# Mutating a minibinder against a Solobacterium transcriptional regulator

The target was a helix-turn-helix transcriptional regulator from Solobacterium, possibly a single domain of the full protein.

Target sequence: MMINENLKKICEEKDISAYHLAKITRLPISVVAKIIRDEVKNPRLDTIIKIADALDVTLDELVGRK

Starting design, a 79-residue minibinder: SKLDRYKRMYDKVKARAELHRGDEAIMEDADALLDFLSSFLSKFEKLVEKGKEDSKRAEIIINQFKEVYAHLASLVYNQ

Predicted starting complex, target first:
Amino acid sequence: MMINENLKKICEEKDISAYHLAKITRLPISVVAKIIRDEVKNPRLDTIIKIADALDVTLDELVGRK
Amino acid sequence: SKLDRYKRMYDKVKARAELHRGDEAIMEDADALLDFLSSFLSKFEKLVEKGKEDSKRAEIIINQFKEVYAHLASLVYNQ
């Protein structure tokens, strides 16, 4: 799964820390940390949508379908 | 150096957090906050290597570190 690498890359490009991402999405900080560590095998779709919306990217960009 | 000071802050709060190992309500958040602190330290260290420790970018990173540190400290010291 490539979402953790895509997430890290997008956050770096947009200068948004994972801590800040958790705050603006209202996701638990542990959930965001686990996704970045590649410890979430199948992230919930609603979680992925919240992250994509907060980062202003498409779902395809976040999950790496290109 | 500033880098050494922030590394010592990280080491001390990490050691304090480990006293709570076994309490998953505390440790799930503490482990996440430690990861965030480690990430900010890594970014700051790279700026120090480039001679940019006094830059605006470095100031922003240190302020983010301090915010996360305050969160973690409140979690693990105020019991």
């Amino acid at each position: 799964m490539m979402i953790n690498e895509n997430l890290k890359k997008i956050c770096e490009e947009k200068d948004i820390s994972a801590y800040h991402l958790a705050k603006i999405t209202r996701l638990p900080i542990s959930v965001v940390a686990k996704i970045i560590r590649d410890e979430v095998k199948n992230p919930r779709l609603d979680t992925i949508i919240k992250i994509a919306d907060a980062l202003d990217v498409t779902l395809d960009e976040l999950v790496g379908r290109k | 150096s500033k880098l050494d000071r922030y590394k010592r802050m990280y080491d001390k709060v990490k050691a304090r957090a480990e006293l709570h190992r076994g309490d998953e309500a505390i440790m799930e958040d503490a482990d996440a906050l430690l990861d965030f602190l480690s990430s900010f330290l890594s970014k700051f260290e790279k700026l120090v290597e480039k001679g940019k420790e006094d830059s605006k970018r470095a100031e922003i990173i240190i302020n983010q570190f301090k915010e996360v540190y305050a969160h973690l400290a409140s979690l693990v010291y105020n019991q």

The site on the target was mostly helical. It included the hydrophobic residues A18, Y19, I29, A33 and I36, the polar S30, the charged E12, K34 and R37, and a loop running from D15 to S17. Nothing was measured at the bench: all structures and effects on binding were computed predictions.

The starting binder met this site with two helices. On helix 2, D29 and A32 lay against target I29, L33 touched target Y19 and I29, F36 covered target A18, Y19 and A33, and F40 rested on target S17. E28 and D35 formed salt bridges with target K34 and R37, respectively. On helix 3, R57 paired with target D15, while E67, V68 and the hydrogen-bonding H71 gathered around target Y19.

## Design 1: F36V+V68W

At a first look, F36V+V68W seemed to hurt predicted binding badly. Binder F36 and V68 had approached target Y19 from different helices, and after the mutations the binder could not be placed reliably. Valine may have left a gap over target A18 and A33, or tryptophan may have crowded Y19, but the pair did not separate these effects. The starting design was kept.

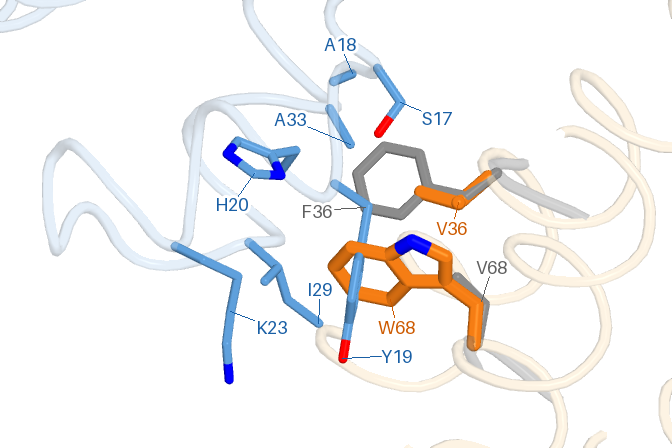
F36V+V68W laid onto the earlier pose, with old side chains in gray, new ones in orange and target residues, including A18, Y19 and A33, in blue. Here and below, any dashes link polar atoms that lie close in one sampled model; only those that persist from model to model count as bonds in the text.

## Design 2: F36M

Where F36M was made, the binder's predicted affinity slipped. The phenylalanine's contacts with target A18, Y19 and A33 gave way to an uncertain binding arrangement. Methionine is hydrophobic but flexible and lacks a flat ring, which suggested that hydrophobicity alone was not enough here. The mutation was dropped.

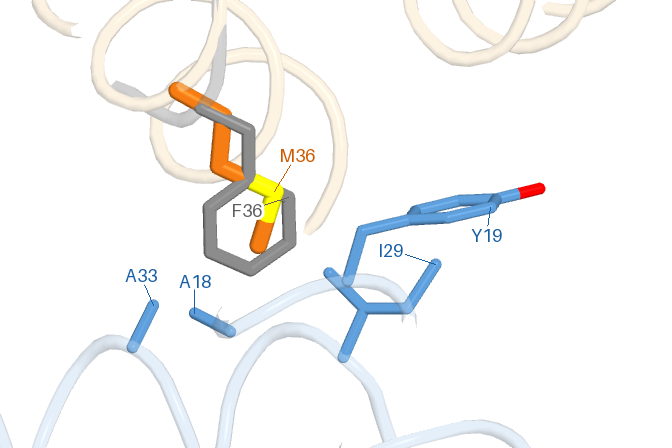
F36M beside target A18, Y19, I29 and A33.

## Design 3: E67A

E67A left the binder's modelled hold on the target about as it was. The glutamate on helix 3 had leaned against target Y19, whereas alanine made no lasting contact. That interaction was probably worth little. The starting sequence remained the best design so far.

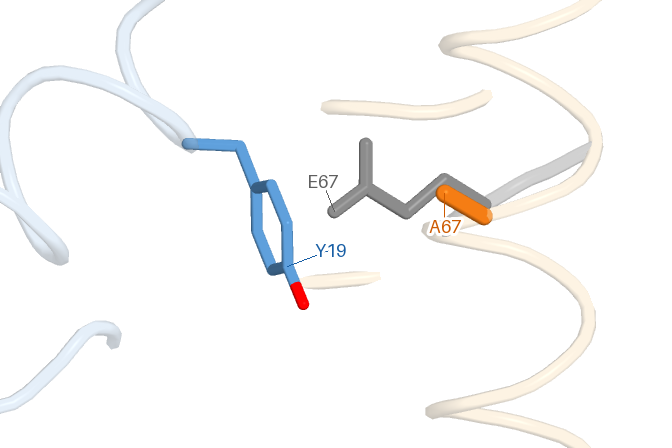
E67A beside target Y19.

## Design 4: D35Y

D35Y was a probable improvement in computed binding. On helix 2, the aspartate's salt bridge to target R37 was replaced by a tyrosine lying against target I36 and R37. Binder H71 also settled against target Y19.

An exposed salt bridge often contributes little, because water competes for both charges. An aromatic ring can cover both an isoleucine and the long side chain of an arginine, which may explain the gain. D35Y was carried forward.

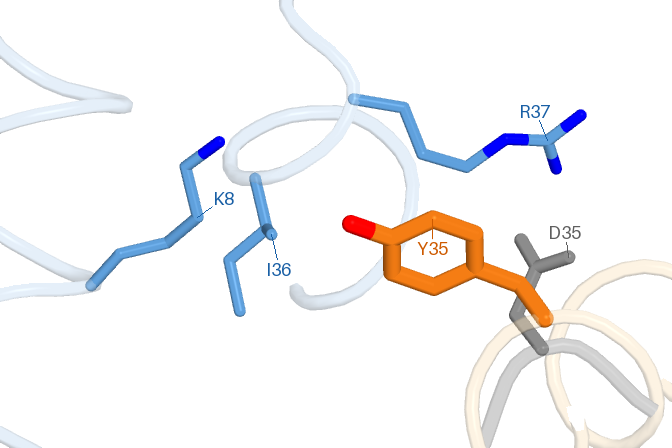
D35Y with target K8, I36 and R37.

## Design 5: V68P

Built from the best design so far, the V68P variant was predicted to be the stronger binder. Proline touched target Y19 as valine had, and nearby binder Q64 gained a hydrogen bond to the backbone of target D15 and a contact with target S17.

Proline lacks a backbone NH and often bends a helix. Here it may have adjusted helix 3 enough to bring Q64 to the target's loop. V68P was kept alongside D35Y.

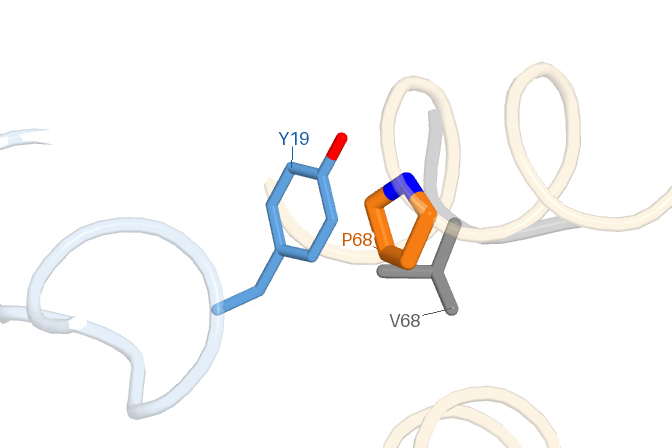
V68P beside target Y19.

## Design 6: K43E+E67L

K43E+E67L seemed neutral for predicted binding. In the best design so far, binder K43 and R57 both formed salt bridges with target E12. The variant lost these and put the negative E43 near that same glutamate, while L67 kept the contact with target Y19.

The charge pairs may have mattered little, or the leucine may have offset their loss. Neither mutation was retained.

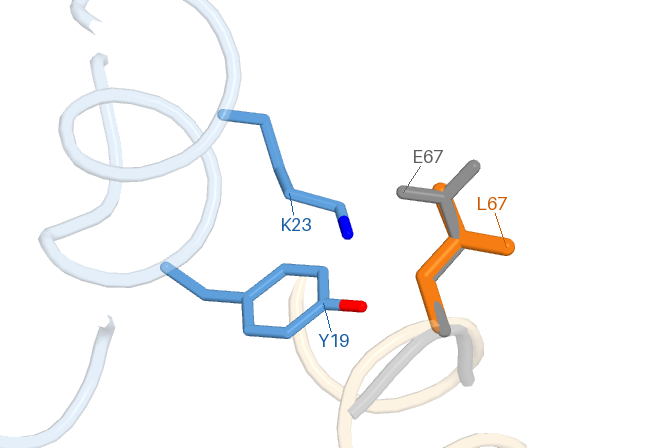
E67L with target Y19 and K23.

## Design 7: P68F

With P68F, computed affinity fell steeply. The compact proline had sat against target Y19, but the phenylalanine variant found no dependable position on the target. A large ring probably did not fit there, and any helix shape favored by proline may have been lost too. P68 stayed.

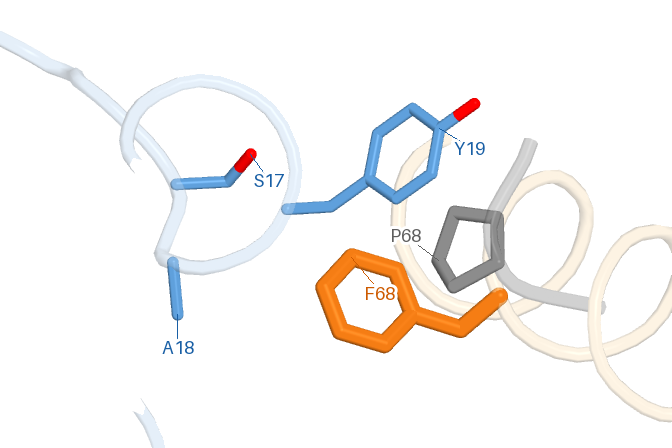
P68F with target S17, A18 and Y19.

## Design 8: L33F

L33F left the predicted hold far looser than in the best design so far. Phenylalanine still reached target Y19 and I29, but its surroundings shifted. Binder E28, A32 and F36 gained contacts with target K34, S30 and I29, respectively, while D29 left target I29 and K43 and R57 lost their bridges to target E12.

The larger side chain may have forced helix 2 into a poorer fit despite the new contacts. L33 was kept.

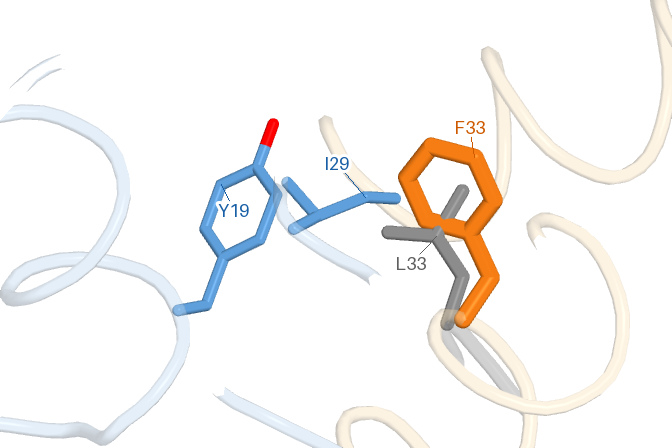
L33F with target Y19 and I29.

## Design 9: F40N+F44L

F40N+F44L came out as a likely improvement in modelled binding. On helix 2, F40 had rested on target S17, whereas N40 made no persistent contact. Position 44 had no regular contact with the target before or after, and binder K43 lost its salt bridge to target E12.

The contacts did not explain the gain, and neither mutation could be credited alone. Both were carried forward with D35Y and V68P.

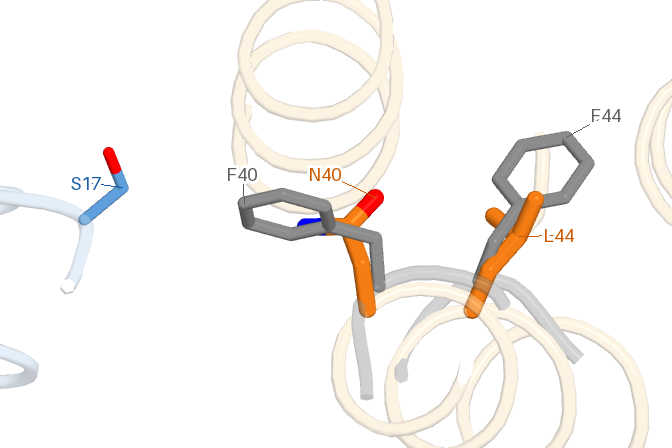
F40N+F44L with target S17.

## Design 10: L33R

The L33R variant, made from this updated design, was predicted to be a much weaker binder. Leucine had spanned target Y19 and I29, and with arginine no convincing complex emerged. Burying a long, charged side chain against these hydrophobic residues was probably costly. The mutation was discarded.

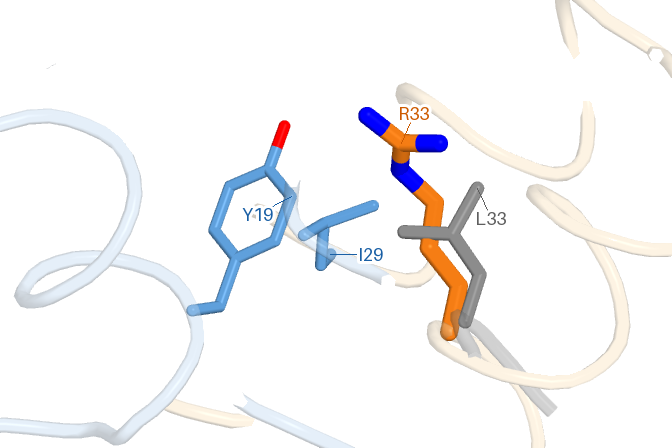
L33R with target Y19 and I29.

## Design 11: D29E+F36H

D29E+F36H appeared to do severe harm to computed binding. Binder D29 had touched target I29, and F36 had covered target A18, Y19 and A33, but the variant's placement was too uncertain to show new contacts. The smaller, more polar histidine ring was a plausible cause, although the longer glutamate could have contributed. Neither was kept.

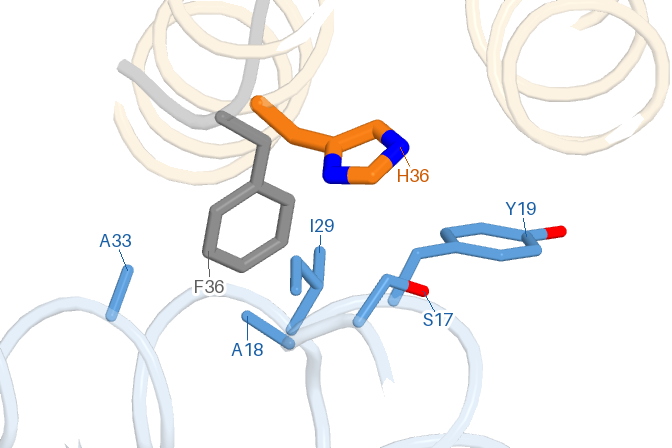
F36H with target S17, A18, Y19, I29 and A33.

## Design 12: E28D

Where E28D was made, predicted affinity was roughly preserved. E28 on helix 2 had contacted target S30 and formed a salt bridge with target K34. The shorter aspartate only grazed S30 and made no such bridge, so that charge pair seemed dispensable. With no clear gain, E28 stayed.

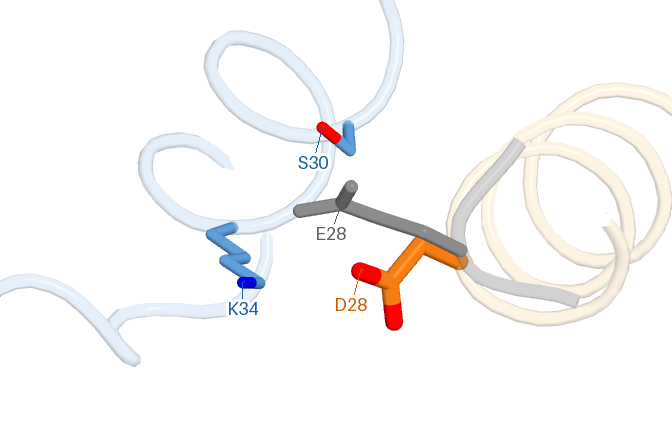
E28D with target S30 and K34.

## Design 13: P68Y

P68Y left the binder's modelled grip much looser. Tyrosine kept the contact with target Y19, reached target S17 and hydrogen-bonded to the backbone of target A18. Binder F36 picked up target I29 and I36, and K43 regained its bridge to target E12.

However, binder L33 and F36 both came away from target Y19, and E28 left target S30. The bulky ring probably made its own contacts at the expense of more valuable ones on helix 2. It was not kept.

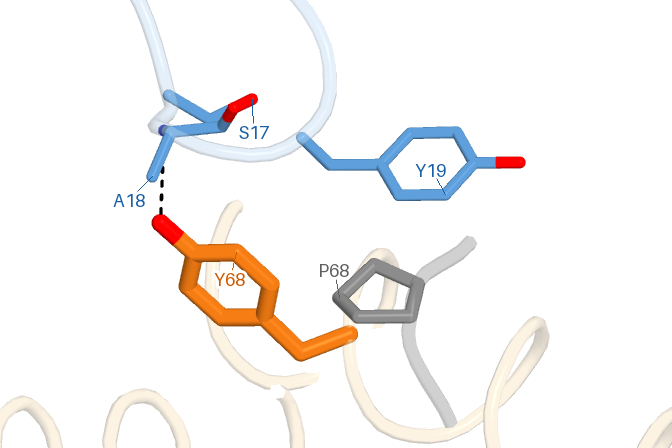
P68Y with target S17, A18 and Y19.

## Design 14: E28W

E28W was a probable impairment of predicted binding, and a large one. Tryptophan lay against target K34, giving up the salt bridge and the contact with target S30, while binder F36 gained a contact with target I29.

Since E28D had lost the same bridge harmlessly, the likelier cause was the bulk of tryptophan or the complete loss of negative charge near the lysine. E28 was retained.

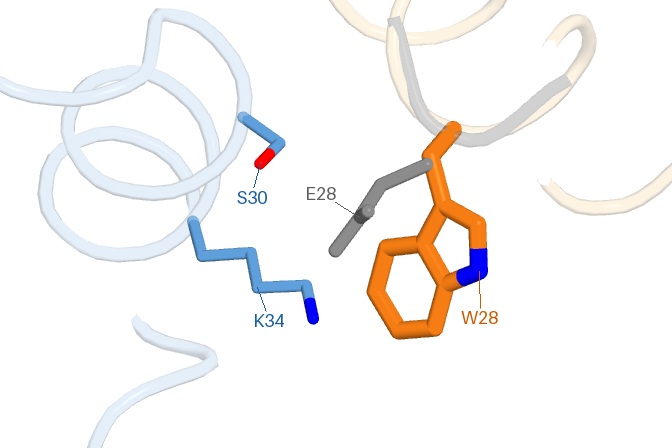
E28W with target S30 and K34.

## Design 15: L33A

Built from the best design so far, the L33A variant was computed to be by far the weaker binder. Alanine no longer reached target Y19 and only brushed target I29. Binder H71 also lost its hydrogen bond to target Y19, although A32 gained a contact with target S30. Trimming the leucine probably left a hollow in the interface, and the mutation was dropped.

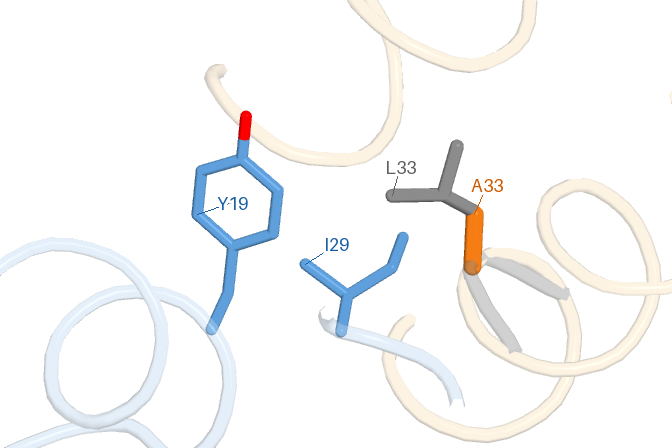
L33A with target Y19 and I29.

## Design 16: L33V

L33V seemed to hurt modelled binding greatly. Like alanine, valine lost target Y19 and scarcely met target I29, this time with no other contact changes. Valine is shorter than leucine and branches closer to the backbone, so it probably lacked the reach to span these residues. L33 stayed.

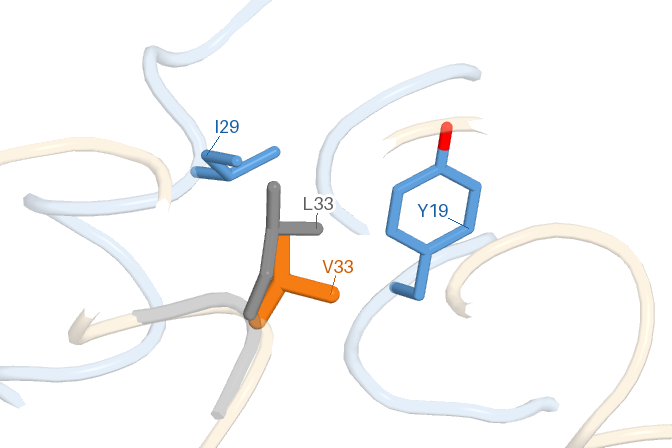
L33V with target Y19 and I29.

## Design 17: F36Y

With F36Y, expected affinity dropped sharply. The ring lost its contacts with target A18, Y19 and A33 and lay against target S17 instead. Tyrosine adds only a hydroxyl, but that group needs room and a hydrogen-bond partner, which this nonpolar patch may not have offered. F36 was kept.

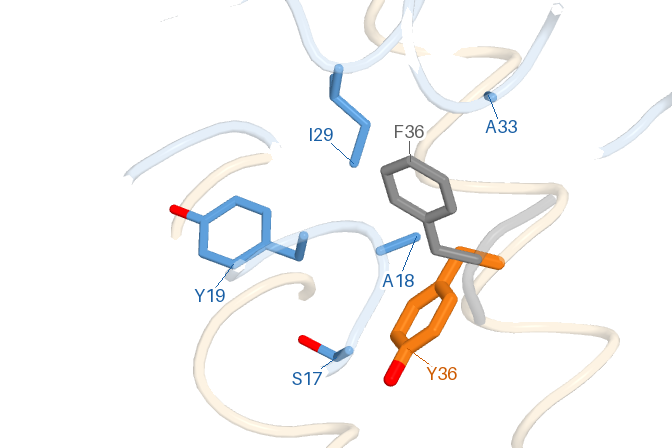
F36Y with target S17, A18, Y19, I29 and A33.

## Design 18: L33F in the F40N+F44L background

L33F, now made in a design carrying F40N+F44L, again left the predicted hold far looser. Phenylalanine touched target Y19 and I29 just as leucine had, and no other contacts changed, so they did not explain the loss. The repeated result suggested a problem with the ring's own shape, beyond the rearrangements seen in design 8. It was discarded.

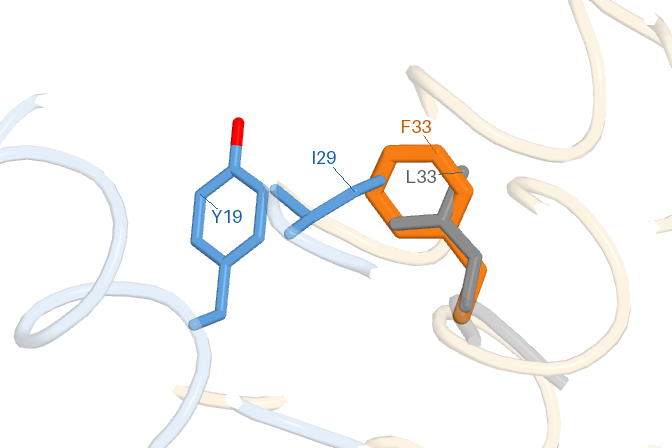
L33F beside target Y19 and I29.

## Design 19: R57Q+P68D

R57Q+P68D was a likely major setback for computed binding. Q57 lost the arginine's salt bridge to target E12, and D68 traded proline's contact with target Y19 for a hydrogen bond to that residue's backbone. Binder L33 and F36 both lost target Y19 and Y35 lost target I36, while F36 gained target I29.

A charge beside the hydrophobic patch may have disturbed it, but neither mutation was tried alone. Neither was carried forward.

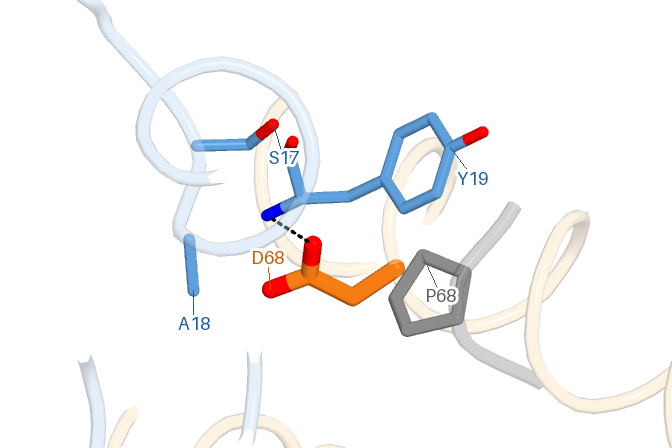
P68D with target S17, A18 and Y19.

## The final design: D35Y+F40N+F44L+V68P

Design 9 was the best overall. It was predicted to bind far better than the starting design, and its interface was modelled with confidence.

Final sequence: SKLDRYKRMYDKVKARAELHRGDEAIMEDADALLYFLSSNLSKLEKLVEKGKEDSKRAEIIINQFKEPYAHLASLVYNQ

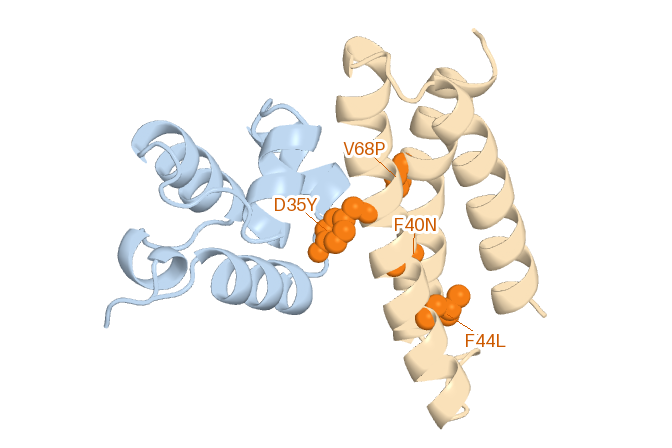
The whole final complex, with the target in pale blue, the binder in pale orange and side chains that differ from the start as orange spheres.

## What this target wanted from a binder

The predictions favored a closely fitted hydrophobic center around target Y19, I29, A18 and A33, carried by binder positions 33, 36 and 68. Position 33 suited leucine, with smaller, aromatic and charged replacements all faring far worse. Position 36 suited phenylalanine over even methionine or tyrosine. Position 68 suited a compact nonpolar residue, with proline ahead of valine, while nearby H71 supplied a hydrogen bond to target Y19.

Around that center, the predictions favored tyrosine at binder position 35 against target I36 and R37, and F40N+F44L as a pair. Either acidic residue served at position 28. Position 67 was tolerant, and several salt bridges were lost with no net predicted penalty.

The changes to avoid were those that altered the size or polarity of binder L33 and F36, or put large rings at positions 28 and 68. A charge at 68 was also suspect. New hydrogen bonds did not rescue the designs in which L33 and F36 came away from target Y19.